# Minibinder designs against an Agromyces DUF86 protein

The target was a DUF86 domain-containing protein from Agromyces.

Target sequence: MTDEPRPRFTARPRAERDDTERSRERLLDEVTRLRLRFERARRDGREAFADADSDAYDIGMLAVIHLADLVARQLPASVAAELPEVAREGLRATRNLAAHNYAALDNLRLWATVSTHAPALLDAIEAALQALSPES

Starting binder: DRRRADRRFLRRIRREARRDVRRVRRILRDGGRISEDELEKNRKKVADIAKRIKKKVKKLAKNAGGESRRALRRGRRVLQELQALAWDLTIA

All structures were predicted, and each effect came from comparing those models, with nothing measured.

## Along the binder's third helix

The first design combined R77D and A86Y in helix 3 of the binder, where Arg77 had rested against target Asn101 and Ala86 had grazed target Val86. It badly underperformed the starting binder in silico. No reliable pose emerged to show whether the charge reversal or the bulkier ring was responsible, and the starting binder remained the template.

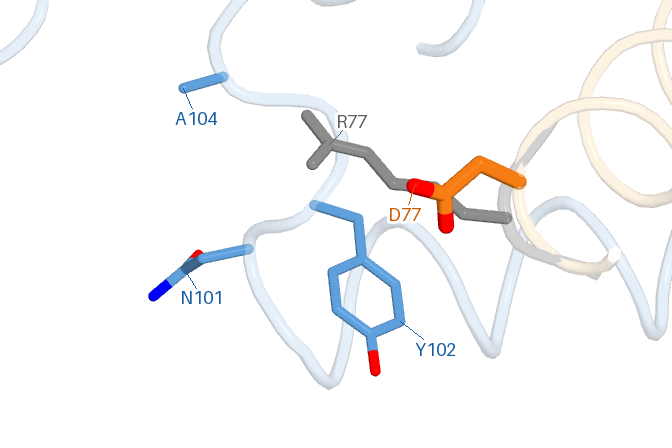
R77D near target Asn101, Tyr102 and Ala104, with the old side chain gray, the new one orange and target residues blue. The close-ups each come from a single predicted structure, whose polar contacts are dashed; only those that persist from model to model count as bonds in the text.

Next came V78T and Q80D. Binder Val78 had no consistent target contact, while Gln80 lay against target Ala93 and Leu97. The pair was predicted to boost binding and became the template. Thr78 made no steady contact either, but Asp80 kept both partners and added packing and a hydrogen bond with target Asn96. That bond may have helped, although the substitutions were not tested separately.

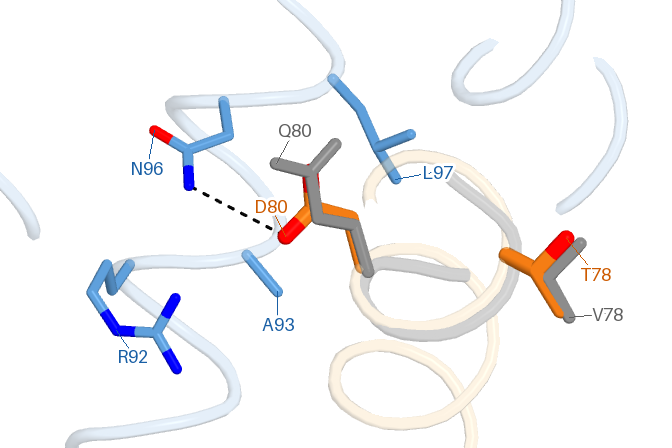
Q80D and V78T, with target Arg92, Ala93, Asn96 and Leu97.

E81W, Q83M and D88G replaced three polar binder residues. Glu81 had touched target Leu97 and Ala104, Gln83 had met target Glu89 and hydrogen-bonded to Arg92, and Asp88 had hydrogen-bonded to target Ala112, Thr113 and His117. Predicted binding fell steeply, and the binder could not be placed with confidence. Losing polar side chains and putting a flexible glycine in the helix could both have contributed.

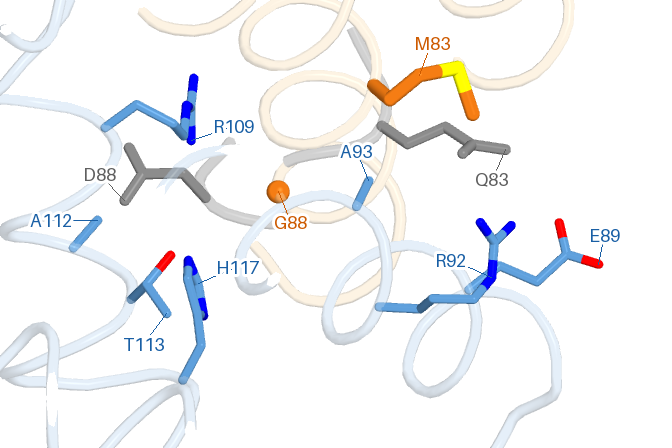
D88G and Q83M near target Glu89, Arg92, Ala112, Thr113 and His117.

## Around target Val86 and Ala93

Another design paired L28T in helix 1 with A86Y. Binder Leu28 and Ala86 had only brushed target Arg46 and Val86, respectively. This design underperformed the template in silico. The backbone of Thr28 hydrogen-bonded to target Arg46 and Tyr86 packed against target Val86, so the added contacts did not explain the decline.

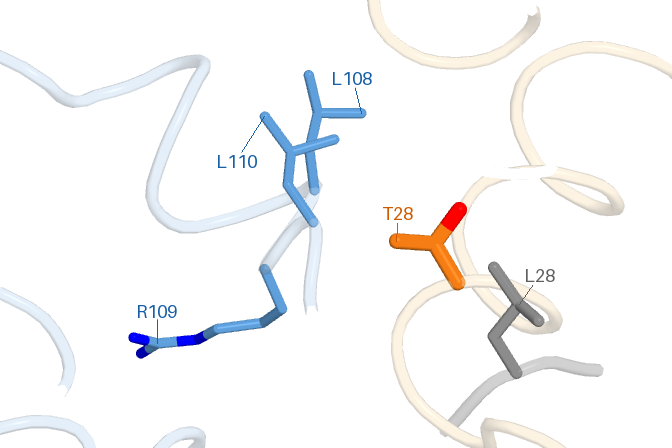
L28T, with the old binder laid onto the new pose, near target Leu108, Arg109 and Leu110.

L28T was then combined with E81Q and Q83P. In the template, Leu28 skimmed target Arg46, Glu81 lay on target Leu97 and Ala104, and Gln83 engaged target Glu89 and Arg92. The substitutions were predicted to diminish binding greatly and gave no dependable pose. Proline was a plausible culprit, since it lacks the backbone hydrogen needed within a helix, but its effect was not isolated.

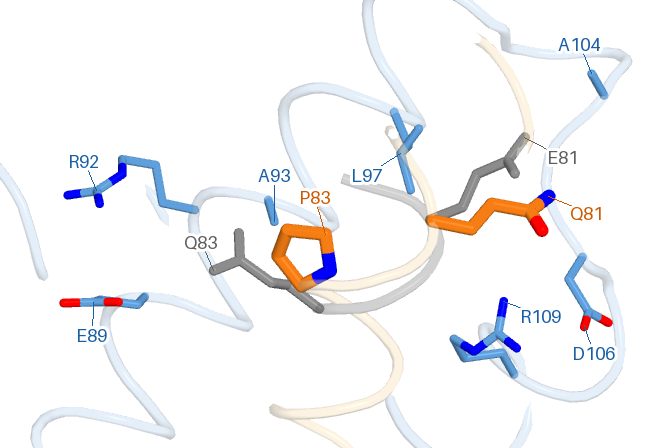
Q83P and E81Q near target Glu89, Arg92, Leu97, Ala104 and Arg109.

The following design carried R77D, A84I and A86Y. Binder Arg77 had contacted target Asn101, Ala86 had grazed target Val86, and Ala84 had sat loosely over a patch including target Gly90, Ala93, Thr94 and Leu97. It outperformed the template in silico, and all three substitutions were carried forward. Ile84 packed on target Ala93 and Thr94, Tyr86 on target Val86, and Asp77 on target Leu97 and Asn101, with a hydrogen bond to the latter. Meanwhile, binder Lys54 lost its salt bridge to target Glu89, and Asp80 drew away from target Asn96.

Isoleucine probably filled space that alanine had left open, which could explain why R77D and A86Y fared differently here than in the first design. However, the template had also gained V78T and Q80D since then.

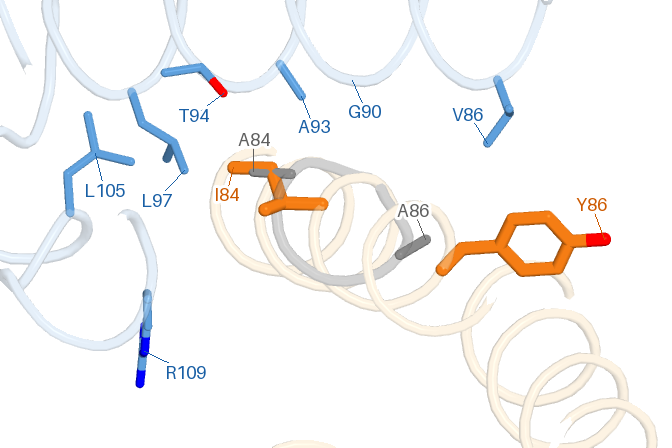
A84I and A86Y, with target Val86, Gly90, Ala93, Thr94 and Leu97.

D80Q and Q83D exchanged an acid and an amide on the binder. Asp80 had packed against target Ala93 and Leu97, and Gln83 against target Glu89 and Ala93. The exchange sharply diminished predicted binding, leaving the pose uncertain. Asp83 may have been repelled by target Glu89, and the design also reversed one of the earlier accepted substitutions.

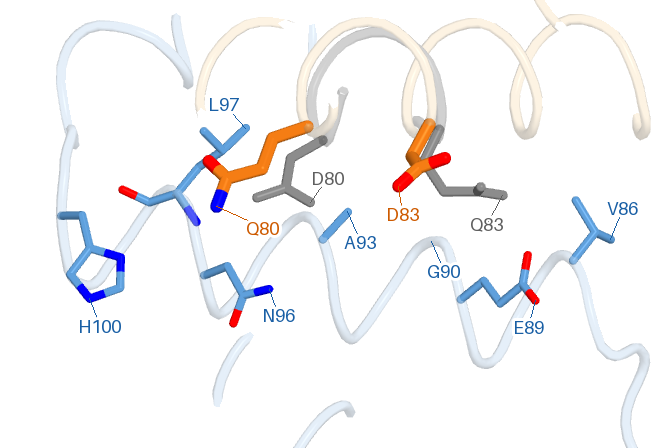
D80Q and Q83D, laid onto the earlier design's pose, near target Glu89, Ala93, Asn96 and Leu97.

## The side facing target Arg109

E81D and Y86T made two binder side chains smaller. Glu81 had touched target Ala104 and formed a salt bridge with Arg109, while Tyr86 had leaned on target Val86. In silico, the design fell far behind the template. Asp81 kept the salt bridge but lost target Ala104, and both Thr86 and binder Thr90 contacted target Val86. Shorter side chains may have covered the surface less well, but such modest contact changes hardly explained so large a drop.

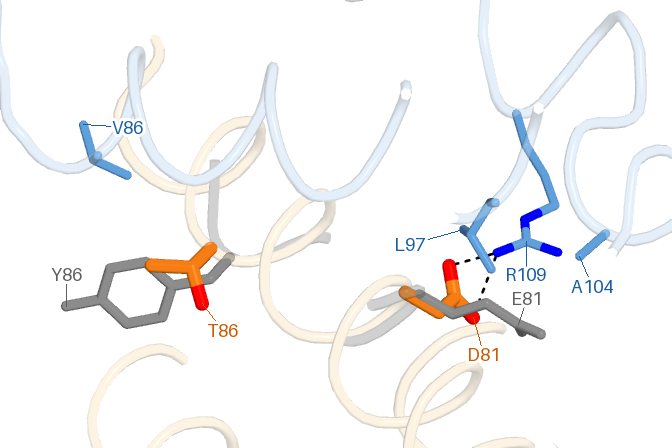
E81D and Y86T, with target Val86, Leu97, Ala104 and Arg109.

R25A, E81Q and D88F removed three binder charges. Arg25, in helix 1, had lain against target Arg109 despite their like charges. Glu81 had formed a salt bridge with that arginine, and Asp88 had hydrogen-bonded to target His117. A large loss of binding was predicted. Ala25 and Gln81 made only glancing contacts, while Phe88 packed on target Arg109, Thr113 and His117. Added packing and relief of the repulsion apparently did not offset the lost polar interactions.

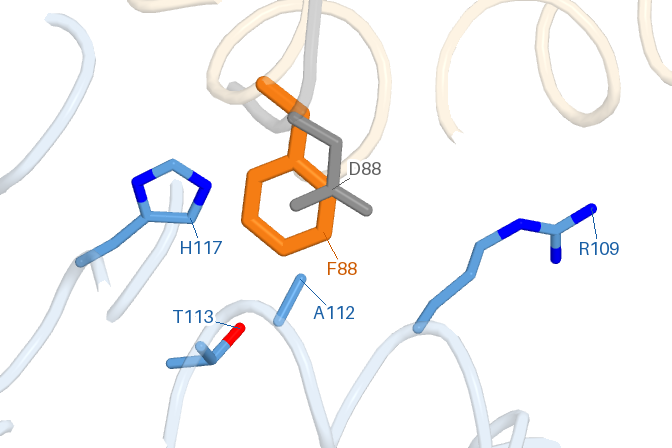
D88F beside target Arg109, Ala112, Thr113 and His117.

D80E and E81Q followed, altering binder Asp80, which sat on target Ala93 and Leu97, and Glu81, which contacted target Ala104 and Arg109. The result underperformed the template by a wide margin in silico. Glu80 kept its packing and hydrogen-bonded to target Asn96, so that bond was no guarantee of improvement. Gln81 lacked the salt bridge, binder Arg25 left target Arg109, and Gln83 left target Glu89, suggesting a shift that extended beyond the substituted residues.

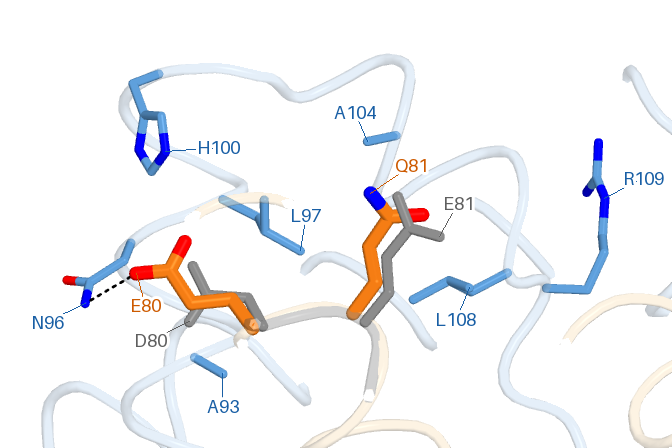
D80E and E81Q near target Ala93, Asn96, Leu97, Ala104 and Arg109.

## Binder positions 84 and 91

R29A and I84T were tested together. Binder Arg29 had scarcely reached target Arg46, whereas Ile84 had packed on target Ala93 and Thr94. Predicted binding was greatly diminished, with no trustworthy pose. Threonine is branched like isoleucine but smaller and polar, so the result fitted a need for nonpolar bulk at position 84, although R29A could have contributed.

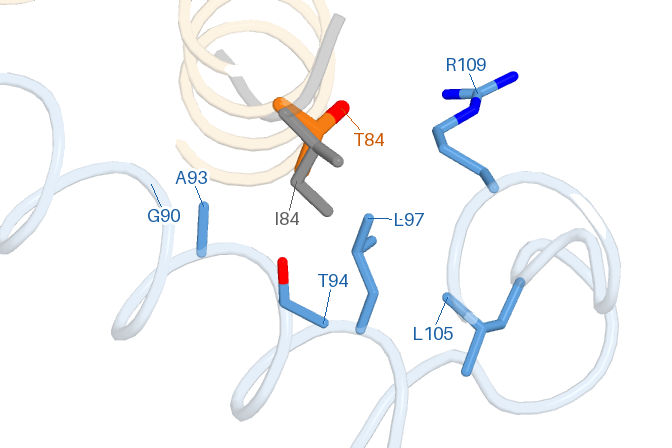
I84T, with target Gly90, Ala93, Thr94 and Leu97.

The next design joined I49A in helix 2 with I91M near the binder's C-terminus. Ile49 had no steady target contact, and Ile91 had rested on target Thr116 and His117. This pair outperformed the template in silico and replaced it. Ala49 made no steady contact, Met91 kept only target His117, and binder Thr90 gained contact with target Val86. Flexible methionine may have let the helix end settle differently, but the contacts gave no clear explanation: the Thr90 contact had also appeared in poorer designs.

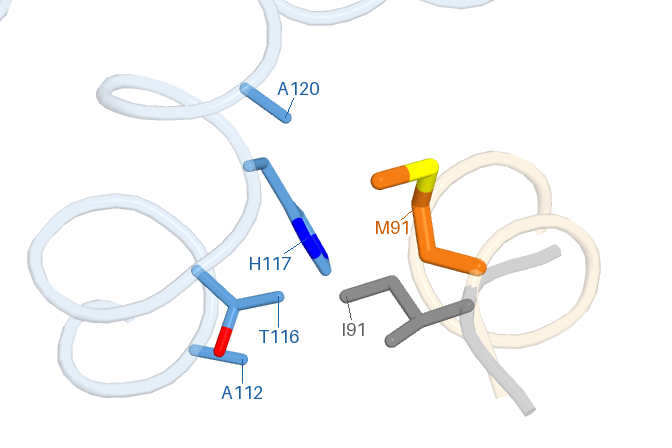
I91M near target Ala112, Thr116, His117 and Ala120.

## Binder position 81 and its surroundings

R52K was paired with E81Q. Binder Arg52, in helix 2, had no lasting target contact, and Glu81 held the salt bridge to target Arg109. The design was level with the template in silico and was not carried forward. Lys52 remained uninvolved, while Gln81 packed on target Ala104 and Leu108 and hydrogen-bonded to the Ala104 backbone. Binder Arg25 moved from target Arg109 to Asn107 and Leu108. These contacts may have compensated for the salt bridge, which appeared replaceable here.

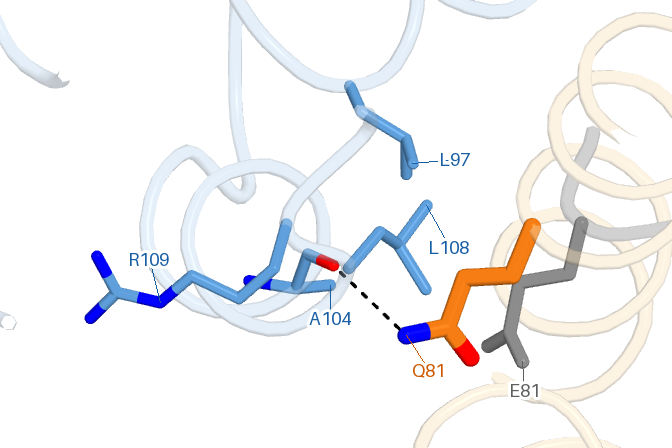
E81Q, with target Leu97, Ala104, Leu108 and Arg109.

R73Q and E81Q changed binder Arg73, which lay against target His100, and Glu81, the partner of target Arg109. Together they were predicted to diminish binding. Gln73 retained His100 and added a hydrogen bond to it, and Gln81 again met target Ala104 and Leu108. Farther along the helix, however, binder Asp88 and Met91 lost their contacts with target His117, and Thr90 left target Val86. Loosening at that end may have outweighed the gains.

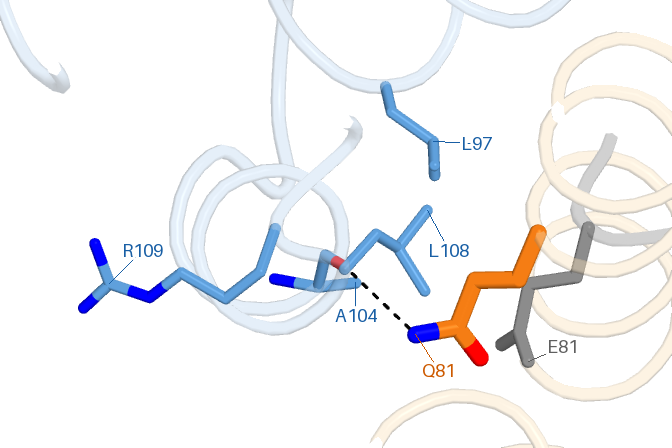
E81Q near target Ala104, Leu108 and Arg109.

Another design combined R29D, A50V and E81Q. Binder Arg29 had grazed target Arg46, Ala50 had no regular target contact, and Glu81 had paired with target Arg109. It underperformed the template in silico. Asp29 formed a salt bridge with target Arg46, Val50 made no steady contact, and Gln81 packed only on target Leu108. The new charge pair seemingly did not make up for the other changes.

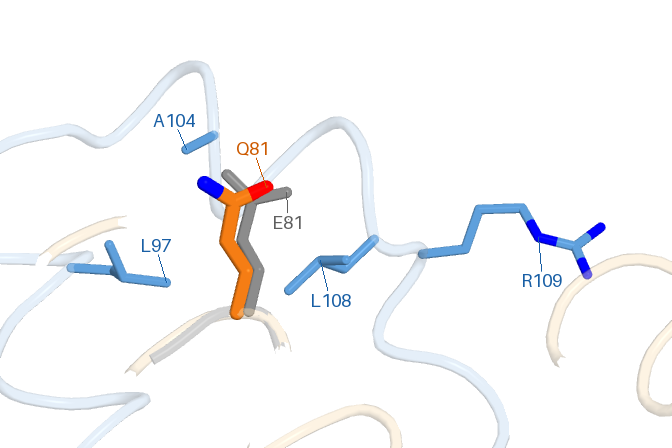
E81Q beside target Leu97, Leu108 and Arg109.

R29D and E81Q were also tried with E40Q. As before, binder Arg29 had brushed target Arg46 and Glu81 had paired with target Arg109, while Glu40 in helix 2 had no steady target contact. Predicted binding was diminished. Asp29 now packed on target Leu108 and took over the salt bridge to Arg109, Gln81 hydrogen-bonded to the target Ala104 backbone, and Gln40 remained uninvolved. The changing partners of Asp29 suggested that it had no well-defined site, but did not explain the loss.

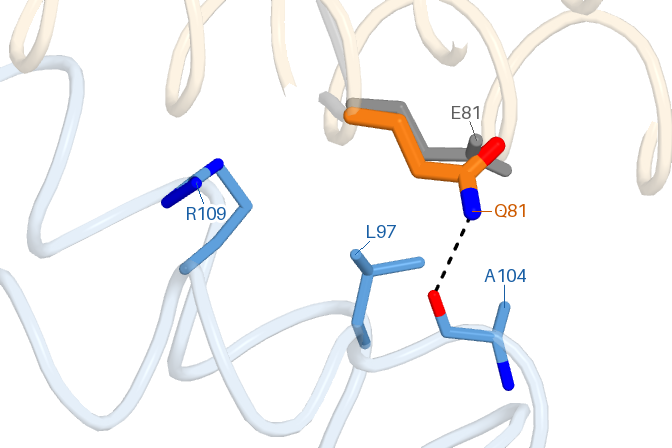
E81Q, with target Leu97, Ala104 and Arg109.

## The whole interface

The best design was the template carrying I49A, R77D, V78T, Q80D, A84I, A86Y and I91M. It far outperformed the starting binder in silico, and its interface was predicted with confidence.

Final binder: DRRRADRRFLRRIRREARRDVRRVRRILRDGGRISEDELEKNRKKVADAAKRIKKKVKKLAKNAGGESRRALRRGRDTLDELQILYWDLTMA

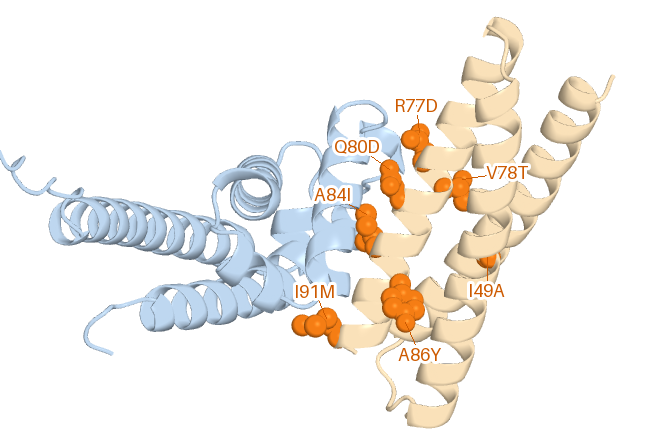
The final complex, with the target pale blue, the binder pale orange and side chains that differ from the start as orange spheres.

The predictions favored an interface carried mainly by binder helix 3, though grouped substitutions left individual preferences tentative. At its center, they favored nonpolar bulk: Ile84 against target Ala93 and Thr94, and Tyr86 against target Val86. Binder Trp87, never varied, spanned target Val86, Ala87, Gly90, Leu91, Thr113 and His117, with Met91 also resting on His117.

Around that center, the models favored polar side chains. Binder Asp77 hydrogen-bonded to target His100 and Asn101, and Asp88 to target His117, while Asp80 lay on target Ala93 and Leu97, and Gln83 on target Glu89 and Ala93. Glu81 paired with target Arg109, and glutamine matched it in only one setting.

The predictions disfavored designs with a small polar residue at binder position 84, proline, aspartate or methionine at 83, or glycine or phenylalanine at 88. They also argued against seeking extra peripheral hydrogen bonds or salt bridges at the expense of contacts along helix 3.